Interviewer: What surface does the binder cover?

Designer: A helix and neighboring loops of a ferredoxin from the TACK group, offering hydrophobic side chains, a histidine and exposed backbone. The minibinder meets them with its second and third helices. All structures and binding effects here are predictions, not experimental findings.

Interviewer: The target sequence is: MAISVDIKACSGCGTCELVCALKHFGVHNPRKSAIRIMPPTSDRPWNVPVVCRQCAKPKCAEECPVNAIYKAEGGVVLVDQESCIGCRACAEACPFGAIFFHPEVLSPIKCDLCGGEPECVKWCPTGALSLKNPLALGDEARQRTARAMTGVLR

The starting binder is: PSEDEMHELAEEIFREVMERLGLLGMSKVSEPVMYLRRMVAVELLMNPDESREDSVEIVVRDFRDYYQ

This is the structural model for those sequences.
Amino acid sequence: MAISVDIKACSGCGTCELVCALKHFGVHNPRKSAIRIMPPTSDRPWNVPVVCRQCAKPKCAEECPVNAIYKAEGGVVLVDQESCIGCRACAEACPFGAIFFHPEVLSPIKCDLCGGEPECVKWCPTGALSLKNPLALGDEARQRTARAMTGVLR
Amino acid sequence: PSEDEMHELAEEIFREVMERLGLLGMSKVSEPVMYLRRMVAVELLMNPDESREDSVEIVVRDFRDYYQ
């Protein structure tokens, strides 16, 4: 399971950042969020939600010198906070830049799917975020293609 | 609670938060004020049993910590 991002549906509102930080840290601080909205740039004129992809072979786990990062049953990649030494090797290893640190937090800030009920998905106002099995991602692409073929535009 | 009742509560909390932060004169479409509205909405949706006073205090605290 992983958070699926429909970039075309993302408005950049930042609701996901707030609910994530509030869920995990009890504060509205988007710098404590495990999902971050990268705003448009001149070379990339759209919003990009950046969140852990729950990789099959996670580079963050491979590069963790104390083996604090592991893939649990169901495929979620988790951090054992008691083992973590705060070295940040995992953030450098992530090919998607989806692991964050905050000065007040000793361990990495990384999406853990909220134990199976992700708040970012629940509260995304445009439906740009969803919880998907990797096999179901193909179905989403087919549904988008079918909608485009019917001329359903808004 | 109905969608209208939630909207009314969110507006009440938003006005009180704006007043406590000294932001009542700011443009409502400015980035900090728009984000503040989102903070209020998120607090209410995720903590529906929280008292109005606690919701105001938490949003004020977090806005000050992040924006001020």

Each step mutates the current lead, initially this binder. First is V42Y/E43Y. In helix 2, V42 rests against target L18 and V19, and E43 hydrogen-bonds to target H28. What is the predicted effect on binding?

Designer: Decline, and a large one. No reliable pose emerges. Two bulky rings may crowd this closely fitted face.

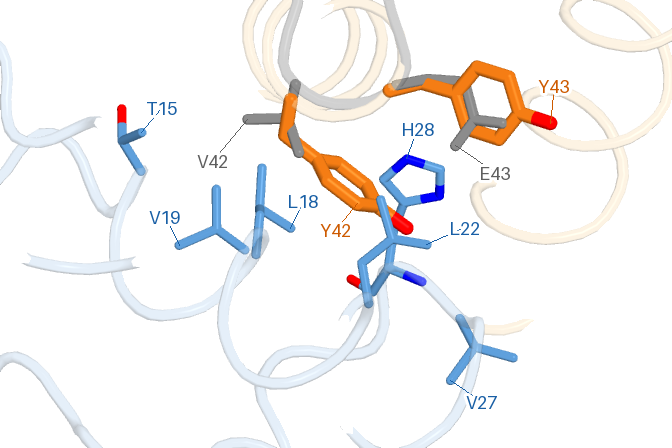
V42Y/E43Y on the earlier pose near target L18, V19 and H28, with old side chains gray, new ones orange and target residues blue. The close-ups each come from a single predicted structure, whose polar contacts are dashed; the text counts only contacts that most of the models share.

Interviewer: V42Q/N47Q changes the same valine and a loop residue grazing target L22. Would it help or hurt in the model?

Designer: Hurt, leaving the placement uncertain. A polar amide probably suits that hydrophobic patch poorly, though N47Q could contribute.

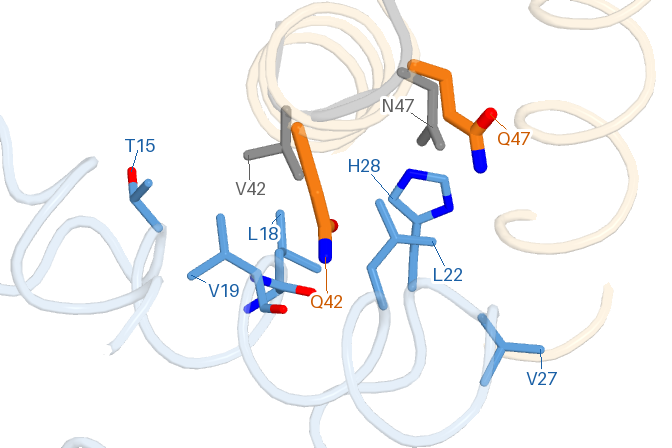
V42Q/N47Q on the earlier pose near target L18, V19 and L22.

Interviewer: In D4E/R38Q/M46K, D4 has no steady target contact. R38 touches target C13, T15 and L18 and hydrogen-bonds to the C13 backbone. M46 lies against target V19, L22, K23, E119 and W123. Is predicted binding enhanced?

Designer: No, greatly diminished, without a dependable pose. Two contact sites on helix 2 change together, and I can't single out any mutation.

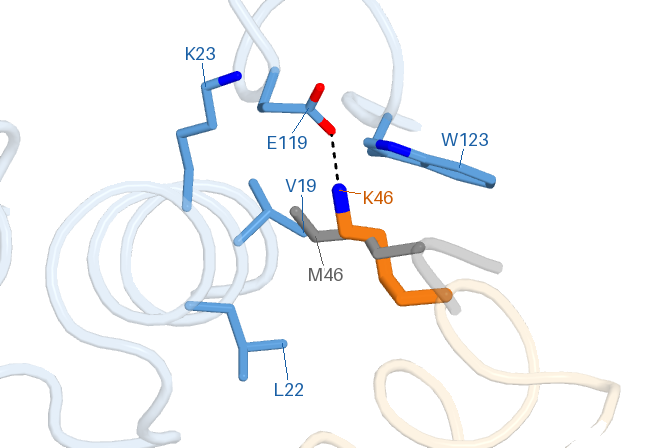
M46K near target V19, L22, K23, E119 and W123.

Interviewer: E43R/I58V alters the glutamate bonded to target H28 and a helix 3 residue brushing that histidine. Does it leave modelled binding intact?

Designer: No, it impairs it badly, and the pose is unresolved. A long, positive arginine may fit poorly beside the histidine.

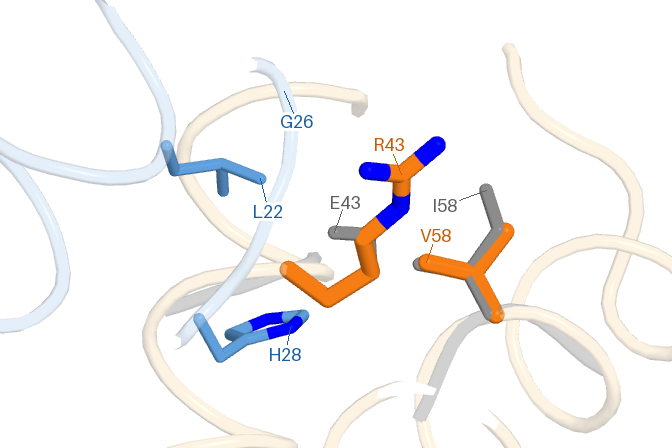
E43R/I58V on the earlier pose near target L22, G26 and H28.

Interviewer: Y35R/R38N/M39Y replaces three residues touching target L18. M39 also contacts target H28, including through a backbone hydrogen bond. Your prediction?

Designer: Decline, a steep one. The binder finds no convincing position, perhaps because so much of the packing around the leucine changes at once.

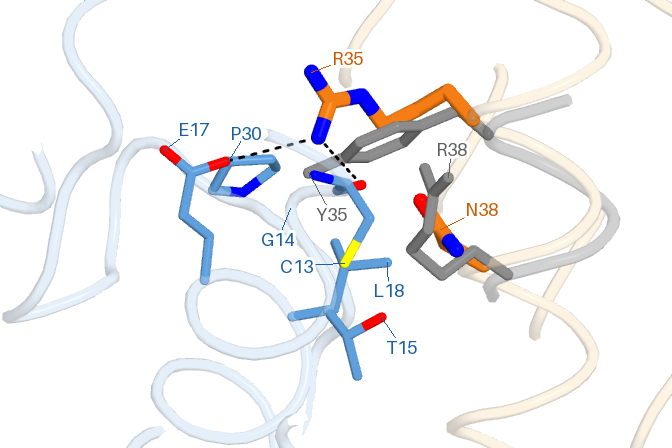
Y35R/R38N near target C13, T15, E17 and L18.

Interviewer: Would R38M/M39S, at two of those positions around target L18, be expected to help or hurt?

Designer: Hurt, considerably, with no trustworthy pose. Serine is probably too small to span target L18 and H28, and methionine lacks arginine's hydrogen-bonding groups.

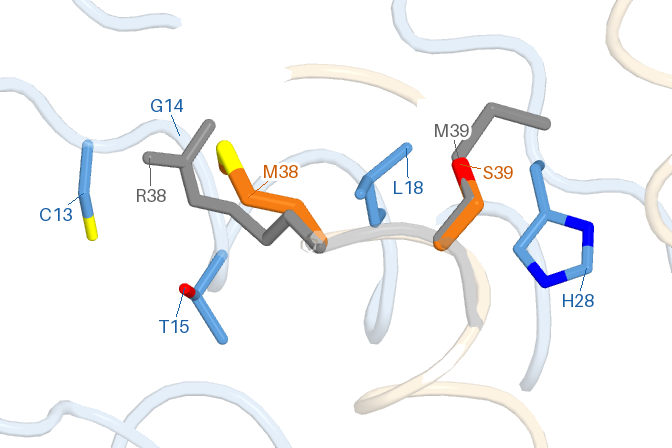
R38M/M39S on the earlier pose near target C13, T15, L18 and H28.

Interviewer: R38I/D62E pairs the arginine by target C13 with a helix 3 change. D62 touches target V27 and hydrogen-bonds to both the backbone and side chain of H28. Is computed binding enhanced?

Designer: No, sharply diminished, and the placement is unclear. Isoleucine's side chain cannot hydrogen-bond, and glutamate's extra carbon may overshoot the histidine.

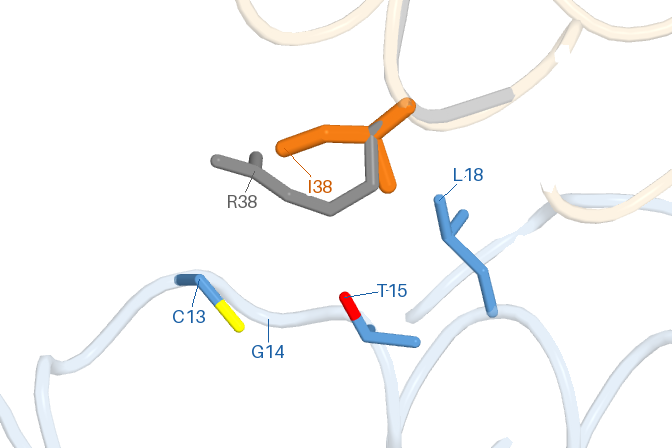
R38I on the earlier pose near target C13, T15 and L18.

Interviewer: In L45Q/N47R/Y66L, the old residues touch target W123, L22 (faintly) and P30, respectively. Does predicted binding stay intact?

Designer: Yes, essentially untouched, so the current lead stays. Q45 and L66 keep those partners, and binder V42 gains target W123. R47 lies against target L22 and G26 and bonds to the G26 backbone, while binder R61 loses its bond there and M39 its backbone bond to target H28. Gains and losses may cancel.

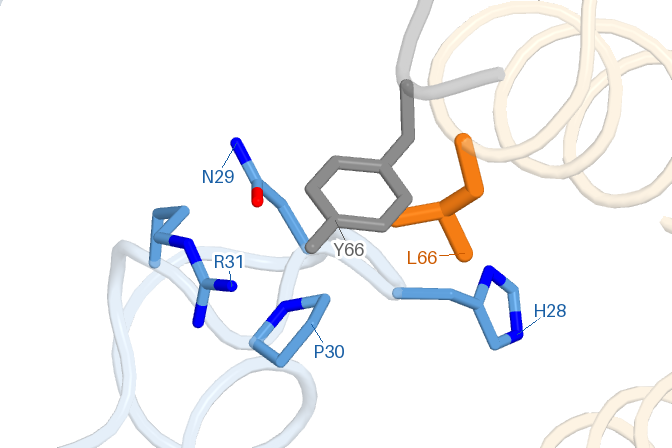
Y66L near target H28, N29, P30 and R31.

Interviewer: R38V/E43Q changes the hydrogen-bonding partners of target C13 and H28. A verdict on the modelled consequence?

Designer: Decline. No pose is reliable. Short, nonpolar valine may leave the polar groups around target C13 unpartnered, but its effect isn't isolated.

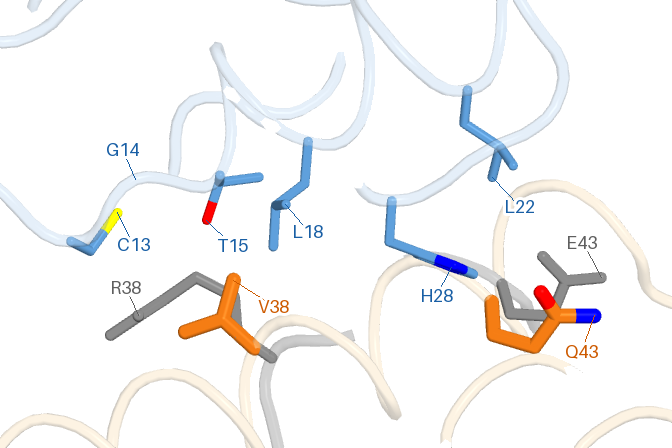
R38V/E43Q near target C13, T15, L18 and H28.

Interviewer: R38S/M39L returns to the pair covering target C13, T15, L18 and H28. Help or hurt, by prediction?

Designer: Hurt, severely, again without a settled pose. Serine may lack the reach, and branched leucine may not fit where flexible methionine does.

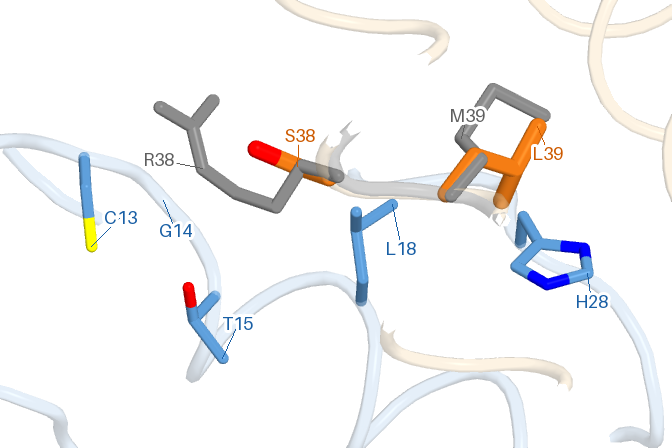
R38S/M39L on the earlier pose near target C13, T15, L18 and H28.

Interviewer: L45G/I58M/D62H changes the leucine on target W123 and the light and hydrogen-bonded contacts with target H28. Is binding expected to be enhanced?

Designer: No, much diminished, with no credible placement. Glycine tends to destabilize helices, and histidine probably cannot reproduce aspartate's bonds.

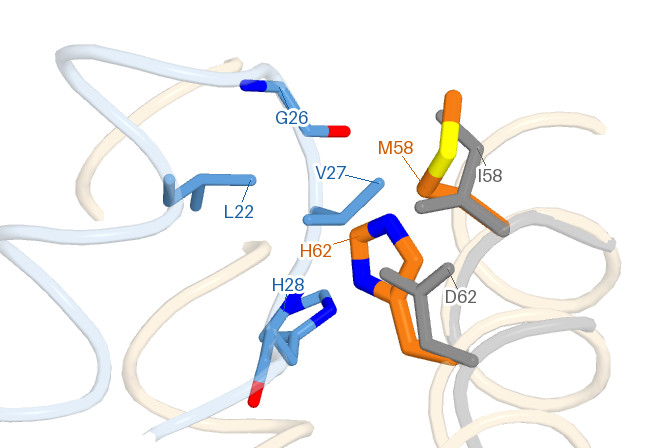
I58M/D62H on the earlier pose near target G26, V27 and H28.

Interviewer: M46K/Y67L replaces the methionine among target V19, L22, K23, E119 and W123, plus a tyrosine without steady target contact. Is modelled binding left intact?

Designer: Yes, and it improves greatly, making this the current lead. K46 lies along target L22 and W123 and forms a salt bridge with E119, while L67 stays off the interface. Binder D65 gains hydrogen bonds to target N29, V42 trades target V19 for H28, and M39 loses its backbone bond. Lysine's greasy stem and charged tip plausibly suit this site, though M46K also appears in step 3's large decline, so its companions matter.

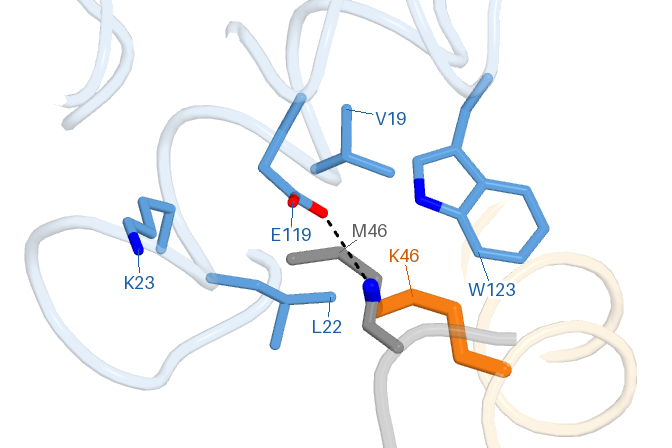
M46K near target V19, L22, K23, E119 and W123.

Interviewer: Next is L45S/R61E/Y66F. L45 now skims target W123, R61 bonds to the target G26 backbone, and Y66 covers target N29, P30 and R31. The prediction?

Designer: Decline, a large one. S45 touches the tryptophan and F66 keeps tyrosine's contacts, but E61 loses hold of the target. That makes R61E the likeliest cause, since glutamate cannot donate a hydrogen bond to a backbone carbonyl.

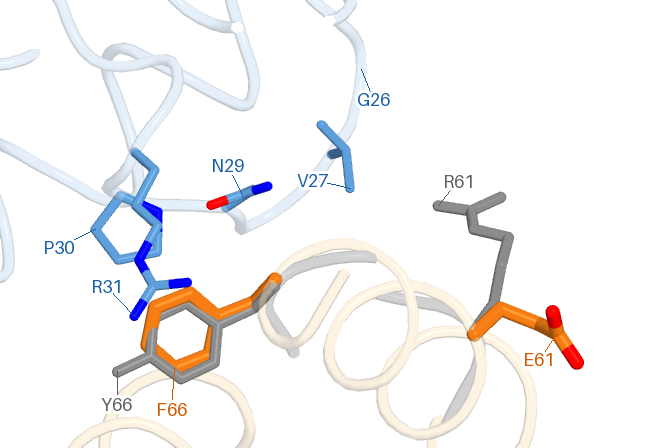
R61E/Y66F near target G26, V27, N29, P30 and R31.

Interviewer: K46F/D65E changes the lysine paired with target E119 and an aspartate that bonds to target N29, pairs with K32 and sits near the like-charged E104. Would it help or hurt computed binding?

Designer: Hurt, heavily, leaving the pose in doubt. Phenylalanine cannot form the salt bridge, and a longer acid may disturb the loop contacts.

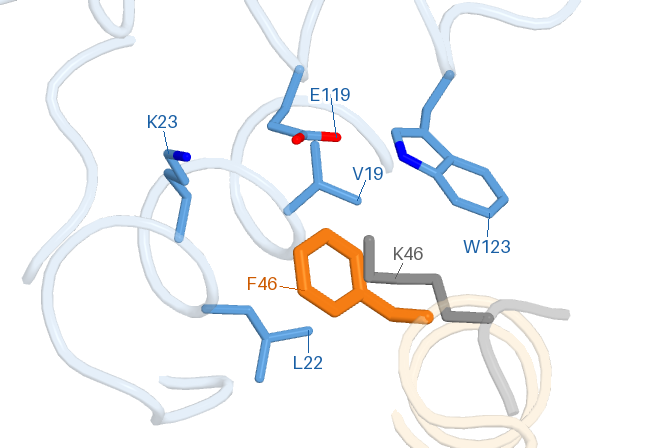
K46F near target L22, E119 and W123.

Interviewer: R61K/D62E keeps both charges at the residues bonded to target G26 and H28. Is predicted binding enhanced?

Designer: No, strongly diminished, and the binder sits differently. K61 forms a salt bridge with target D43, while E62 bonds to target T41 and lies close to that same aspartate. The original loop apparently needs the right geometry as well as charge.

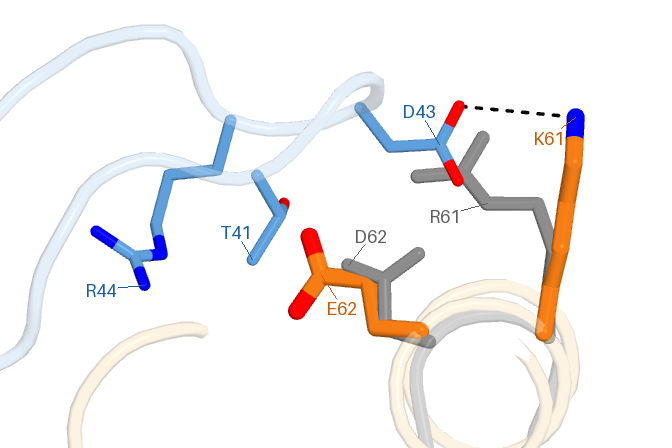
R61K/D62E near target T41, D43 and R44, with the old binder laid onto the new pose.

Interviewer: In V33M/I58V, V33 has no steady target contact and I58 just brushes target H28. Does binding stay intact in the model?

Designer: Yes, and it improves, so both mutations join the current lead. M33 remains off the interface, V58 still only brushes the histidine, and binder E43 loses its hydrogen bond to it. These contacts don't explain the gain.

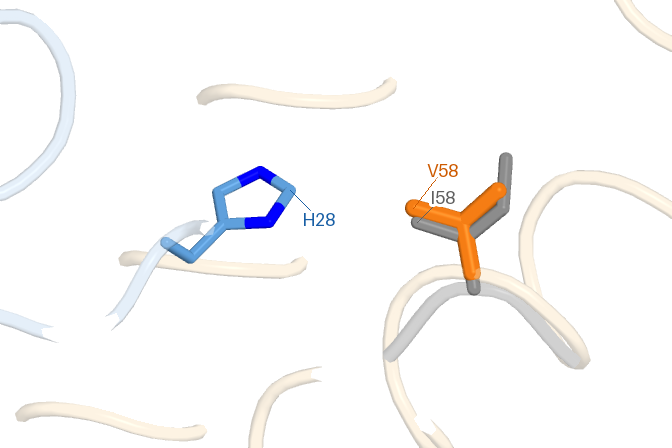
I58V near target H28.

Interviewer: R61W/D62A again replaces the hydrogen-bonding partners of target G26 and H28. A verdict on the expected effect?

Designer: Decline, and a big one. W61 rests on target V27 and A62 on H28, but their hydrogen bonds are gone. Binder E43 regains its bond, while M39 leaves target L18 and L45 leaves target W123. Packing alone seems a poor substitute on this loop.

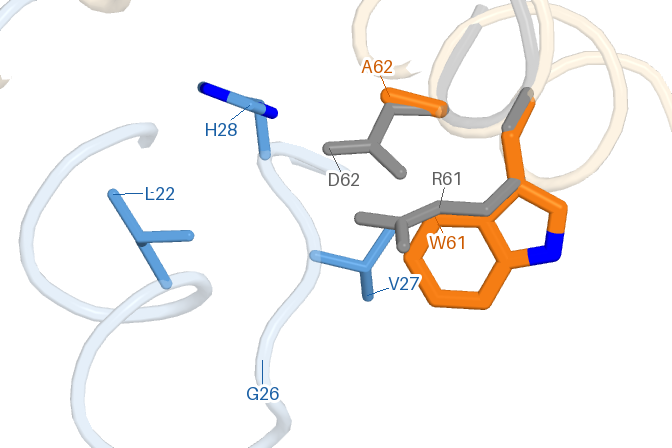
R61W/D62A near target G26, V27 and H28.

Interviewer: Now R38Q/E43Q/N47F. R38 currently touches target T15 and L18 without a hydrogen bond, E43 contacts target H28, and N47 has no steady partner. Help or hurt, as modelled?

Designer: Help, and all three enter the current lead. Q38 lies against target C13 and L18 and hydrogen-bonds to T15. Q43 stays on target H28, and F47 grazes L22. Binder Y35 and L45 lose target L18 and W123, respectively. The new bond may contribute, but R38Q and E43Q each appear in an earlier decline, so the credit belongs to this combination in this background.

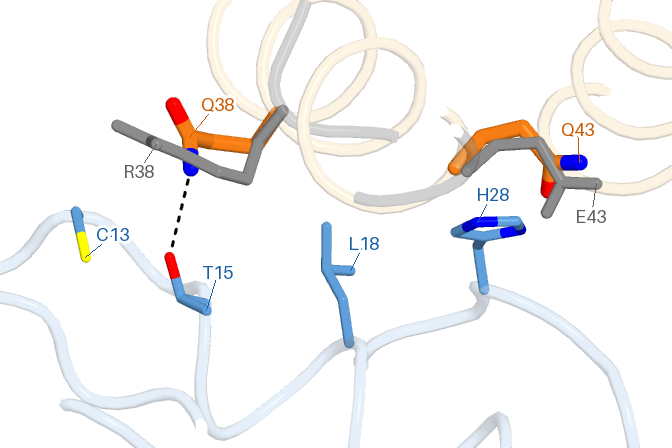
R38Q/E43Q near target C13, T15, L18 and H28.

Interviewer: Q38M/D62P/Y66F changes the residues bonded to target T15 and H28 and the tyrosine over target P30. Is predicted binding enhanced?

Designer: No, greatly diminished, with no dependable pose. Methionine and proline give up side-chain hydrogen bonds, and proline probably distorts helix 3.

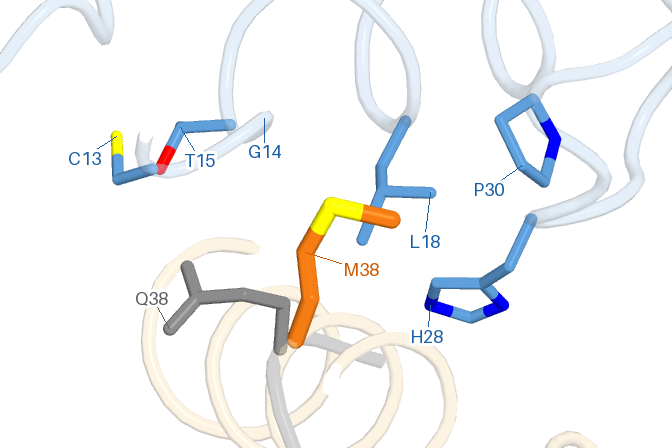
Q38M on the earlier pose near target C13, T15 and L18.

Interviewer: Which design comes out best overall?

Designer: The one from step 18, carrying V33M/R38Q/E43Q/M46K/N47F/I58V/Y67L. It has a confidently modelled interface and is predicted to bind far better than the start.

Its sequence is: PSEDEMHELAEEIFREVMERLGLLGMSKVSEPMMYLRQMVAVQLLKFPDESREDSVEVVVRDFRDYLQ

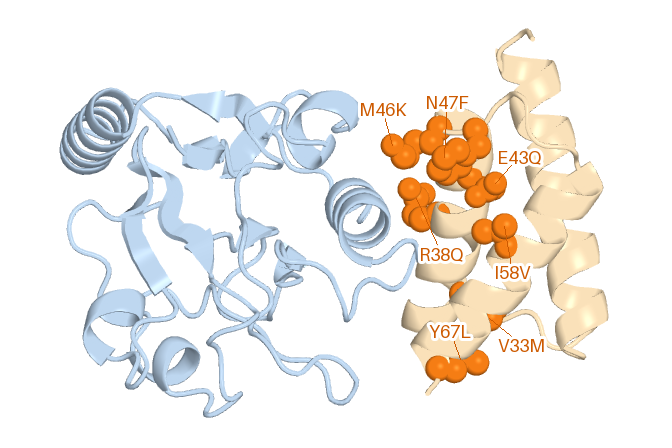
The final complex, with the target pale blue, the binder pale orange and side chains that differ from the start as orange spheres.

Interviewer: What does this target want from a binder?

Designer: On helix 2, the predictions favor moderately sized hydrophobic residues, M39 and V42, over target L18 and H28. Around them, Y35 bonds to target E17, Q38 to target T15, and Q43 rests on target H28. K46 supplies a carbon stem for target V19, L22 and W123 and a positive tip for E119.

On helix 3, they favor precise hydrogen bonding to the target loop: R61 to G26, D62 to H28, and D65 to N29, with a salt bridge to K32. Y66 covers target P30, though leucine is tolerated there in one combination.

They disfavor tyrosine or glutamine at binder position 42, small or nonpolar residues at 38, phenylalanine at 46, and every replacement tried at 39, 61 and 62, even those keeping the charge. Mutations always come in groups here, so each preference is an inference.